# Minibinder design against a bacterial Roadblock/LAMTOR2 domain-containing protein

The target is a Roadblock/LAMTOR2 domain-containing protein from bacteria.

Target sequence: MAKLDQLIREIQTELGADFLYMEVVGSDGLSIAGANLTSLDVAAVAARLTMVVKLAGKVADKLNLGEVEENLITVDKGYSLMHELGDGSYFVVLGLARDAALGVARMLMKDYSEQLWDAIPR

Starting binder sequence: PITANEILRAANRLANEIEDDDDDEMDEIMQMLLEVFLEPDEDEDQDFLREVFSRLQSIRSALRSGASSSTIRSMKRSALRFLRRYVRRRR

Nothing here was measured: all structures and binding effects are computational predictions.

1. Note on N5M/N12R/R13Y: predicted binding goes down sharply from the starting design, which remains the current lead. All three positions lie on binder helix 1. N5 hydrogen-bonds to target R48, and R13 forms a salt bridge with target D28. N12 sits among target D28, T50, M51 and K54 and hydrogen-bonds to the backbone of target A47. The mutant cannot be placed reliably on the target. Lost polar pairings and crowding at position 12 are plausible causes, but their effects cannot be separated.

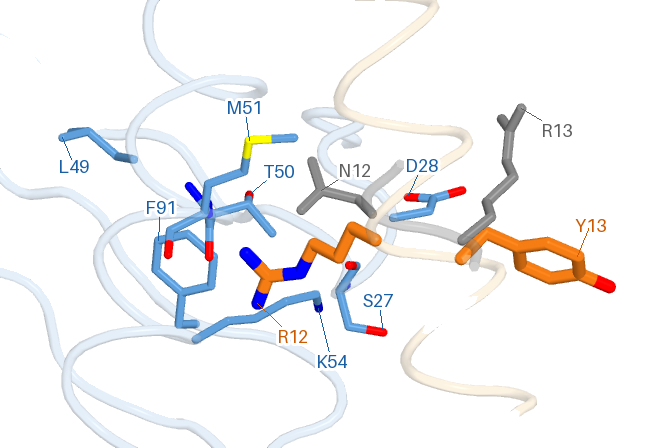
N12R and R13Y overlaid on the earlier design's pose near target D28, T50, M51 and K54, with old side chains gray, new ones orange and target residues blue. Here and below, any dashes link polar atoms that lie close in one sampled model; only those that persist from model to model count as bonds in the text.

2. Status of A11R: predicted affinity is diminished versus the current lead, so alanine stays. A11, on binder helix 1, only grazes target M51, and the mutant has no dependable bound model. A long, positive side chain may fit poorly so near target M51 and the likewise positive K54.

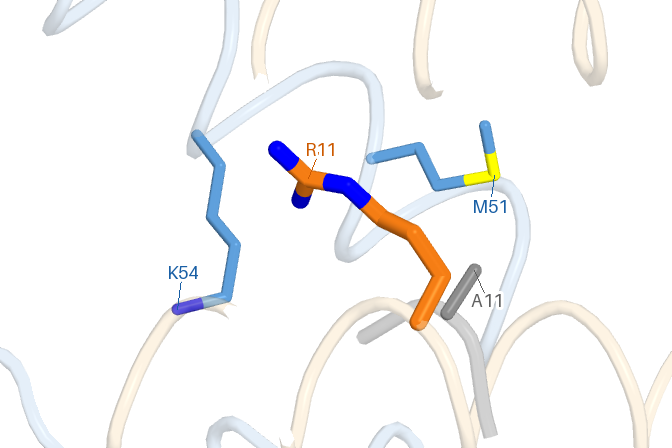
A11R beside target M51 and K54.

3. P40V, in the binder loop after helix 2, is predicted to disfavor binding and is dropped. The proline rests against target A44, while the valine mutant's binding position is uncertain. Both residues are nonpolar, which suggests that proline's ring shape or its restraint on the backbone is what matters.

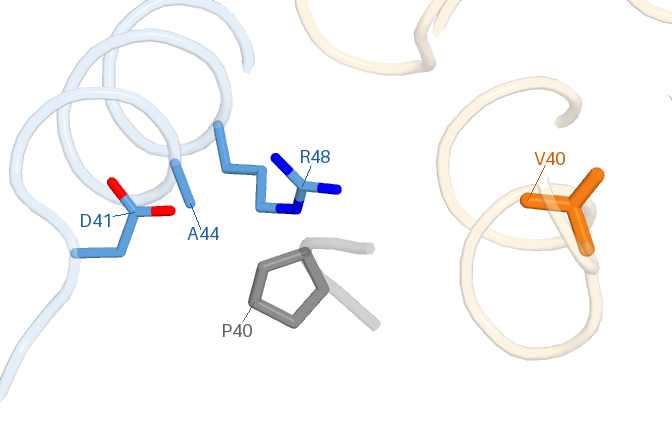
P40V overlaid on the earlier design's pose, with target D41, A44 and R48.

4. Against the target, the E39A/P40Q form is predicted to perform worse than the current lead and is set aside. It removes a negative loop residue that lightly touches target R48, along with the proline that meets target A44. No convincing complex emerges. The result fits a preference for proline at position 40, although the lost charge may also contribute.

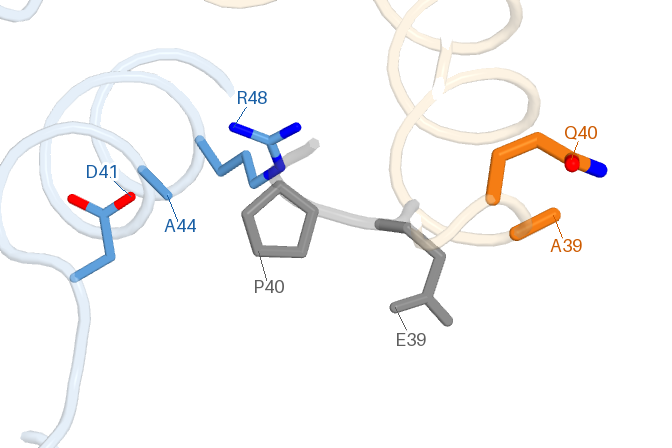
E39A and P40Q overlaid on the earlier design's pose, with target D41, A44 and R48.

5. A15L/D22G/E39W on the target: a predicted impairment, and none of the changes is kept. In the current lead, A15 on helix 1 lies against target K54. Of the two loop residues, D22 has no lasting target contact and E39 only skims target R48. The mutant's contacts cannot be assigned with confidence. Removing two acidic residues and adding nonpolar bulk may suit this lysine- and arginine-rich surface poorly.

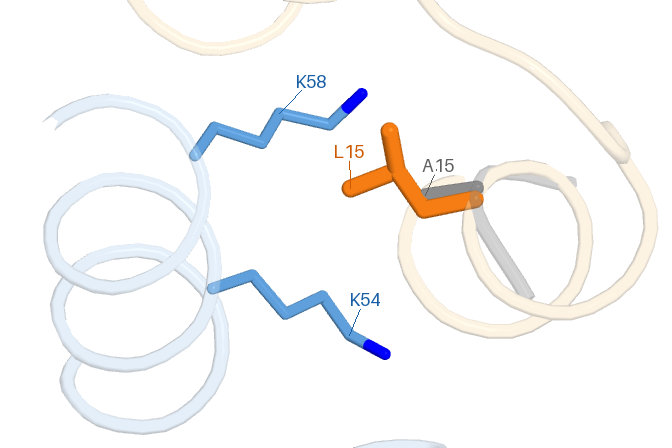
A15L beside target K54 and K58.

6. A4R is predicted to weaken binding to the target and is not retained. A4, early in binder helix 1, makes marginal contact with target R48. The mutant lacks a reliable docked structure, so repulsion between the new arginine and target R48 is only an inference.

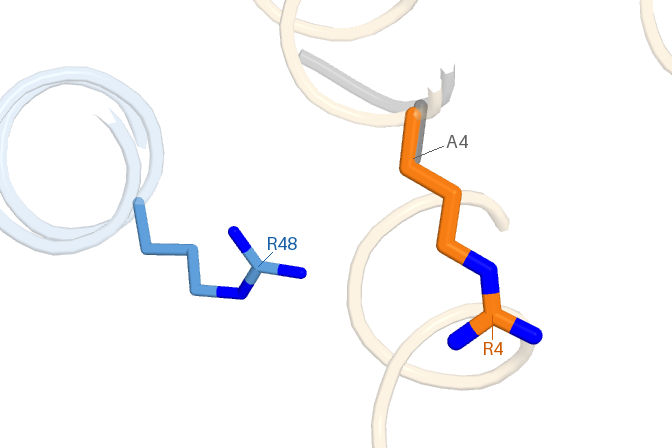
A4R beside target R48.

7. Note on N12T: predicted binding goes down, and the current lead stands. The change removes the helix 1 amide that bonds to the backbone of target A47 and nestles among target D28, T50, M51 and K54. Where the threonine mutant would bind is unclear. Threonine branches close to the backbone, which may be awkward both within a helix and in such close quarters.

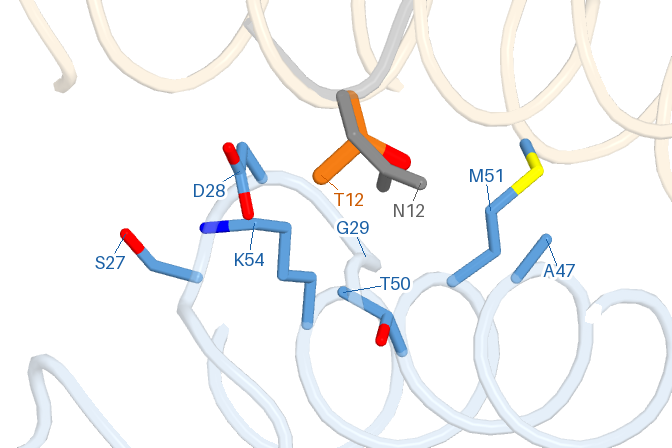
N12T among target D28, A47, T50, M51 and K54.

8. Status of L38T: predicted affinity is improved, and this mutant becomes the current lead. L38, late in binder helix 2, only brushes target R48, and the smaller, polar threonine makes no persistent target contact. Elsewhere, binder R9 now rests on target G29. A small shift in how the binder sits is possible, but the contacts at position 38 do not explain the gain.

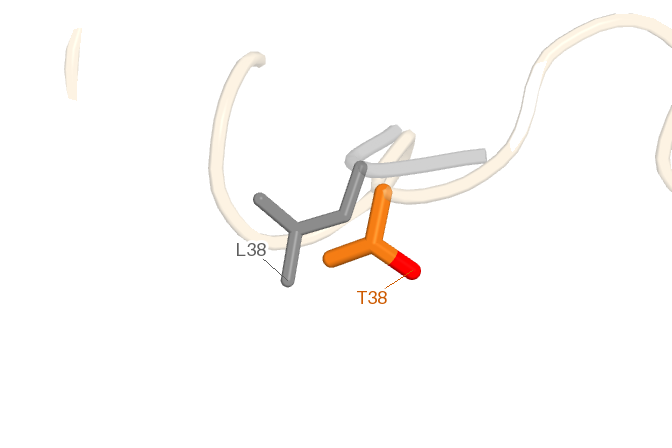
L38T, with no target residue near enough to be drawn.

9. N12F/Q31L/E39D, within the binding region of the binder, is predicted to strongly disfavor binding and is discarded. A large ring replaces the closely surrounded N12 and cannot make its hydrogen bond to target A47. Q31 on helix 2, which lies against target L55, becomes nonpolar, and the acidic loop residue near target R48 is shortened. No trustworthy complex results. Crowding at position 12 is a reasonable suspect, though it is not tested separately.

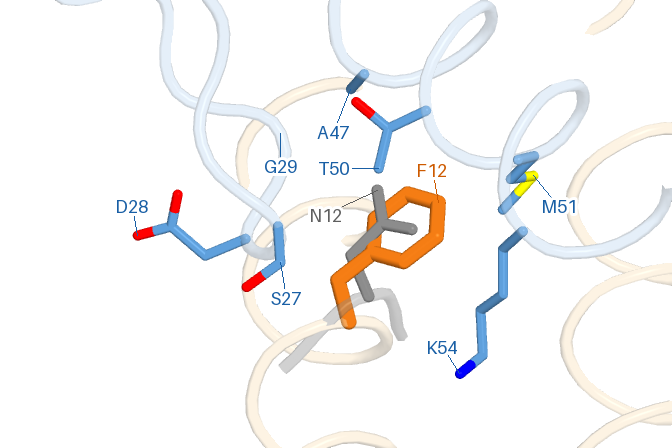
N12F among target D28, A47, T50, M51 and K54.

10. Against the target, the A15D/D27T form is predicted to perform better than the current lead, and both changes carry forward. Where A15 on helix 1 simply touched target K54, aspartate forms salt bridges with target K54 and K58. On helix 2, T27 still lies against target K58 but gives up the salt bridge to it and the contact with target L55. Binder N5 also gains contact with target A44, and binder M30 with target K58. The negative charge seems better placed at position 15, within reach of both lysines, but neither change is tested alone.

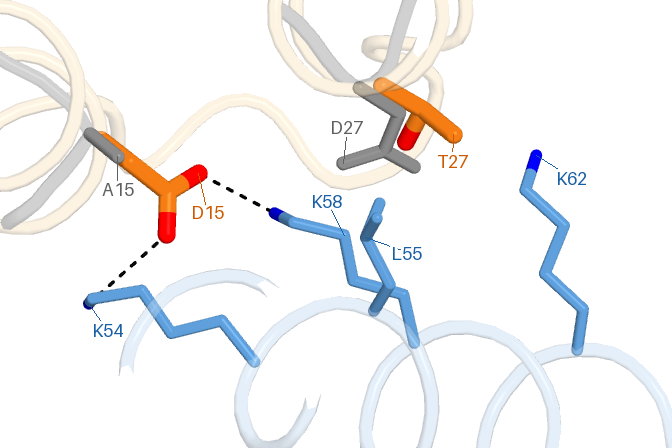
A15D and D27T with target K54, L55, K58 and K62.

11. N12A on the target: a predicted improvement, which joins the current lead. Just before this change, N12 hydrogen-bonds to the backbone of target D28 and A47 and contacts target D28, T50 and K54. Alanine keeps only the packing against target D28 and K54. A small, unbranched, helix-favoring residue may let helix 1 settle well enough to outweigh the lost hydrogen bonds, which would also fit threonine's poorer showing.

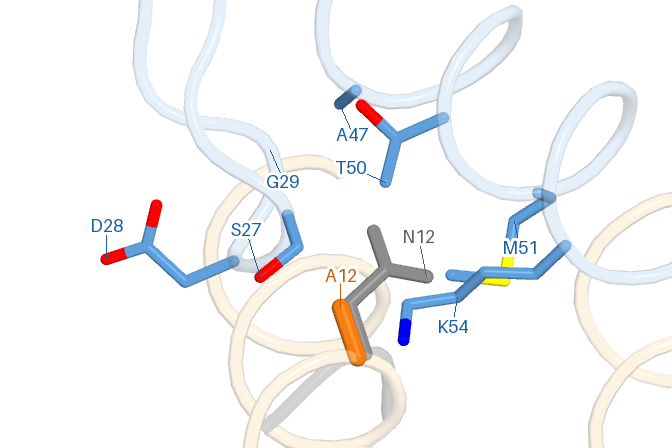
N12A among target D28, A47, T50, M51 and K54.

12. A12G/L34F/D41T is predicted to weaken binding greatly and is rejected. Without alanine's methyl group, position 12 only grazes target S27, D28, M51 and K54. On helix 2, F34 keeps leucine's contacts with target R48 and M51 and adds target V52. The loop change removes a like-charge approach between binder D41 and target D41. Those last two effects look helpful, so glycine's looser packing and flexibility may be responsible, but the bulkier ring at position 34 cannot be excluded.

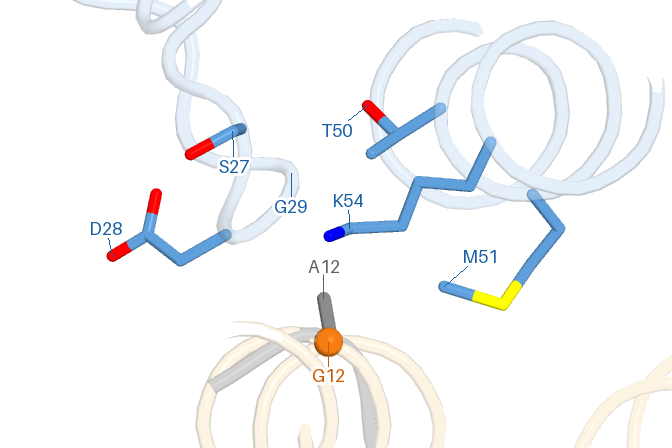
A12G near target S27, D28, M51 and K54.

13. Note on L8F/A12Q/D15E: predicted binding goes down steeply, and the current lead is kept. Each change enlarges a contact residue on binder helix 1. L8 fits against target A47, R48 and M51, A12 meets target D28 and K54, and D15 pairs with target K54 and K58. The mutant finds no well-defined position on the target. This face of the helix probably has little spare room, though no single change can be blamed.

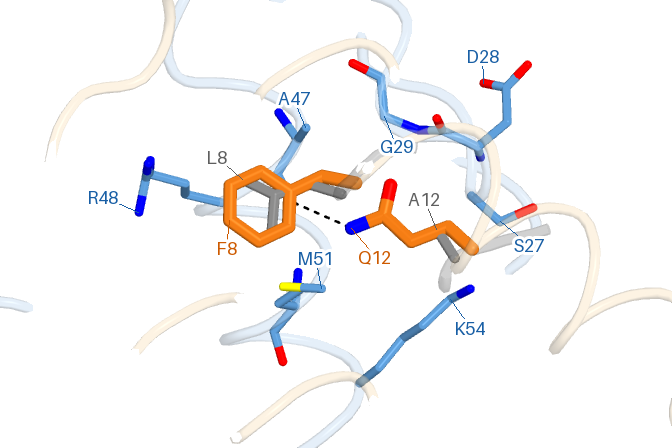
L8F and A12Q with target D28, A47, R48, M51 and K54.

14. Status of F37A: predicted affinity is about the same as that of the current lead, which stays in place. Position 37 on binder helix 2 hydrogen-bonds to target R48 through its backbone, and alanine preserves that bond. Binder A12 loses its contact with target K54 at no evident cost. The aromatic ring appears dispensable.

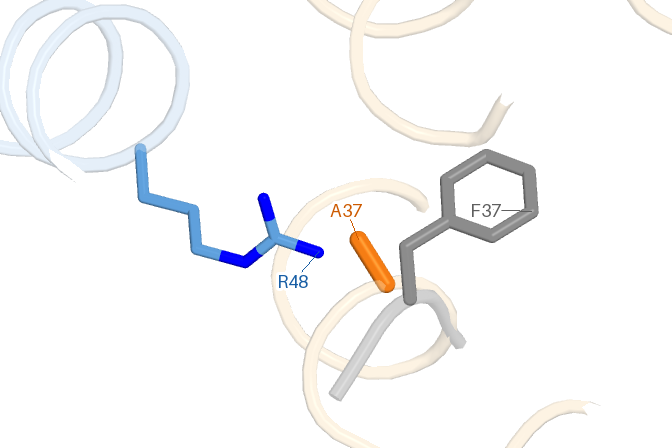
F37A beside target R48.

15. R9Y/F37A/Q57V is predicted to favor binding, and all three changes enter the current lead. On helix 1, R9 lies against target G29 and L30, and tyrosine keeps those contacts while reaching target A47. A37 retains the backbone bond to target R48, and position 57 on helix 3 has no stable target contact before or after. Packing is lost between binder A12 and target K54, and between binder R13 and target D28. Since F37A alone is neutral, an aromatic ring on this nonpolar patch is the likeliest explanation, although Q57V could contribute indirectly.

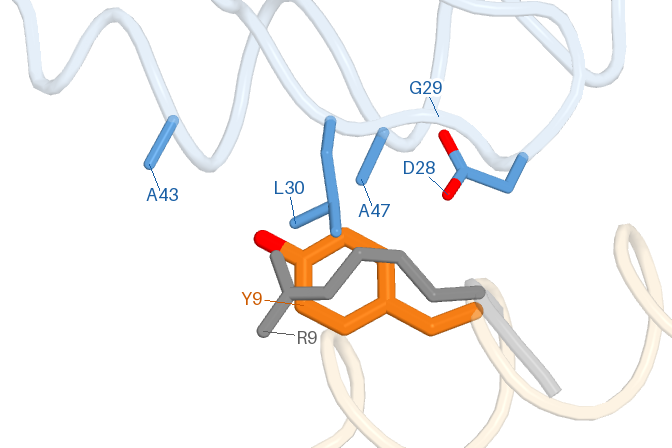
R9Y with target G29, L30, A43 and A47.

16. Against the target, the P1S/I72V/A79L form is predicted to perform on a par with the current lead and is not adopted. Position 1 is at the binder's N-terminus, and positions 72 and 79 are on helix 4. None engages the target consistently in either form, in keeping with the neutral result.

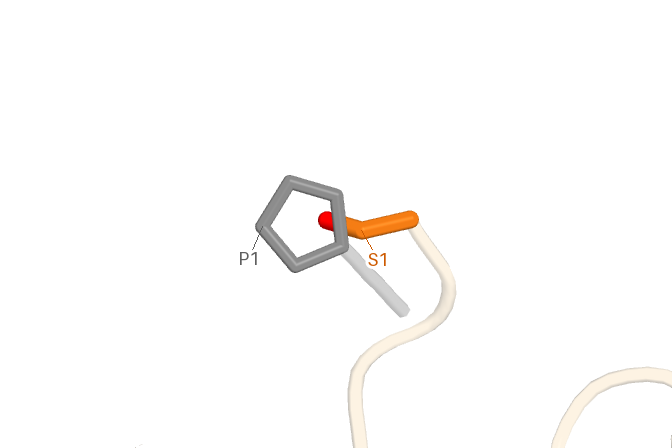
P1S, with no target residue near enough to be drawn.

17. L34I on the target: a predicted impairment, so leucine stays. L34 on binder helix 2 lies against target R48 and M51, whereas isoleucine keeps only the M51 contact. The two residues match in size, but isoleucine branches nearer the backbone, a shape that appears to reach target R48 less well.

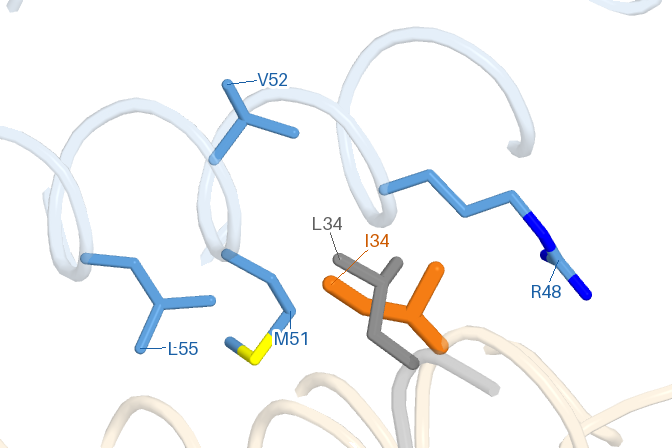
L34I with target R48, M51, V52 and L55.

18. E6D/K76L leaves predicted binding essentially unchanged and is not carried forward. Neither position 6 on binder helix 1 nor position 76 on helix 4 holds a target contact, before or after. A salt bridge appears between binder D23 and target K58 without a clear benefit, perhaps because binder D15 already pairs with that lysine.

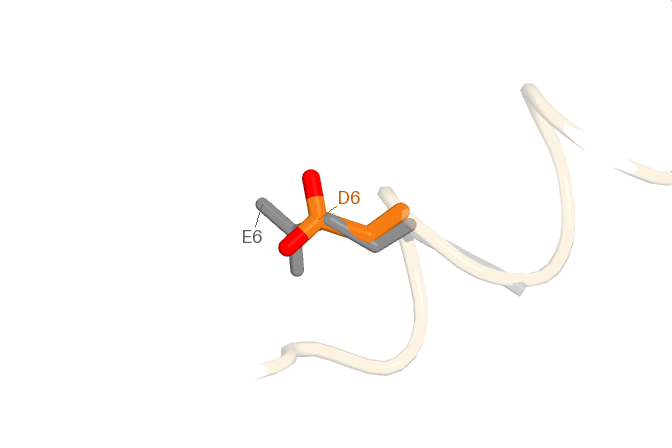
E6D, with no target residue near enough to be drawn.

19. Note on I2V/Y9R/Y86E: predicted binding goes down, and the current lead holds. Y9 covers target G29, L30 and A47, but the restored arginine meets only G29. Binder N5 picks up a contact with target A47, evidently without compensating. Position 2 in the opening loop and position 86 on helix 4 have no sustained target contact in either form. This again points to the value of Y9, although indirect effects of the other changes remain possible.

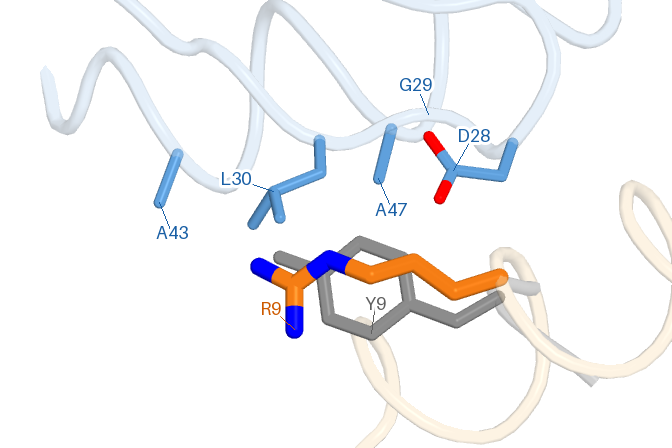
Y9R with target G29, L30, A43 and A47.

The best design overall is mutant 15, which carries R9Y/N12A/A15D/D27T/F37A/L38T/Q57V relative to the start. It is predicted to bind far better than the starting design, and its interface is modelled with confidence.

Final binder sequence: PITANEILYAAARLDNEIEDDDDDEMTEIMQMLLEVATEPDEDEDQDFLREVFSRLVSIRSALRSGASSSTIRSMKRSALRFLRRYVRRRR

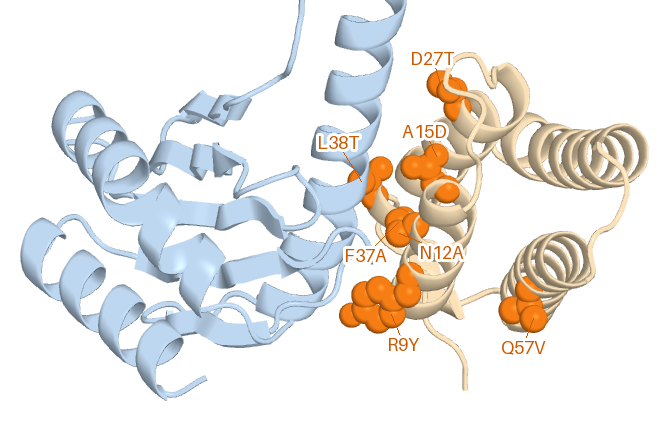
The whole final complex, with the target pale blue, the binder pale orange and side chains that differ from the start shown as orange spheres.

The predictions favor a binder whose first two helices set nonpolar side chains around target M51. Binder L8, M30 and L34 form this center, together also covering target A47, R48, K54, L55 and K58, with binder T27 and Q31 alongside. Leucine is preferred to isoleucine at position 34. Tyrosine at position 9 appears to extend the packing usefully over target G29, L30 and A47. Position 12, against target D28, does best with alanine among the residues tried.

Around that center, the models favor complementary charges and hydrogen bonds. Binder D15 pairs with target K54 and K58, binder D22 and D24 with target K62, binder E42 with target R48, and binder R13 with target D28. Binder N5 hydrogen-bonds to target R48, and binder N16 to target S27 and K54, though most of these pairings are not tested individually. In the binder, position 37 works through its backbone and tolerates alanine, position 38 prefers threonine to leucine, and position 40 is best left as proline.

The predictions argue against arginine at binder positions 4 and 11 and threonine at position 12. With less certainty, because the evidence comes from combined changes, they also argue against glycine or large residues at position 12 and against enlarging positions 8, 12 and 15 together.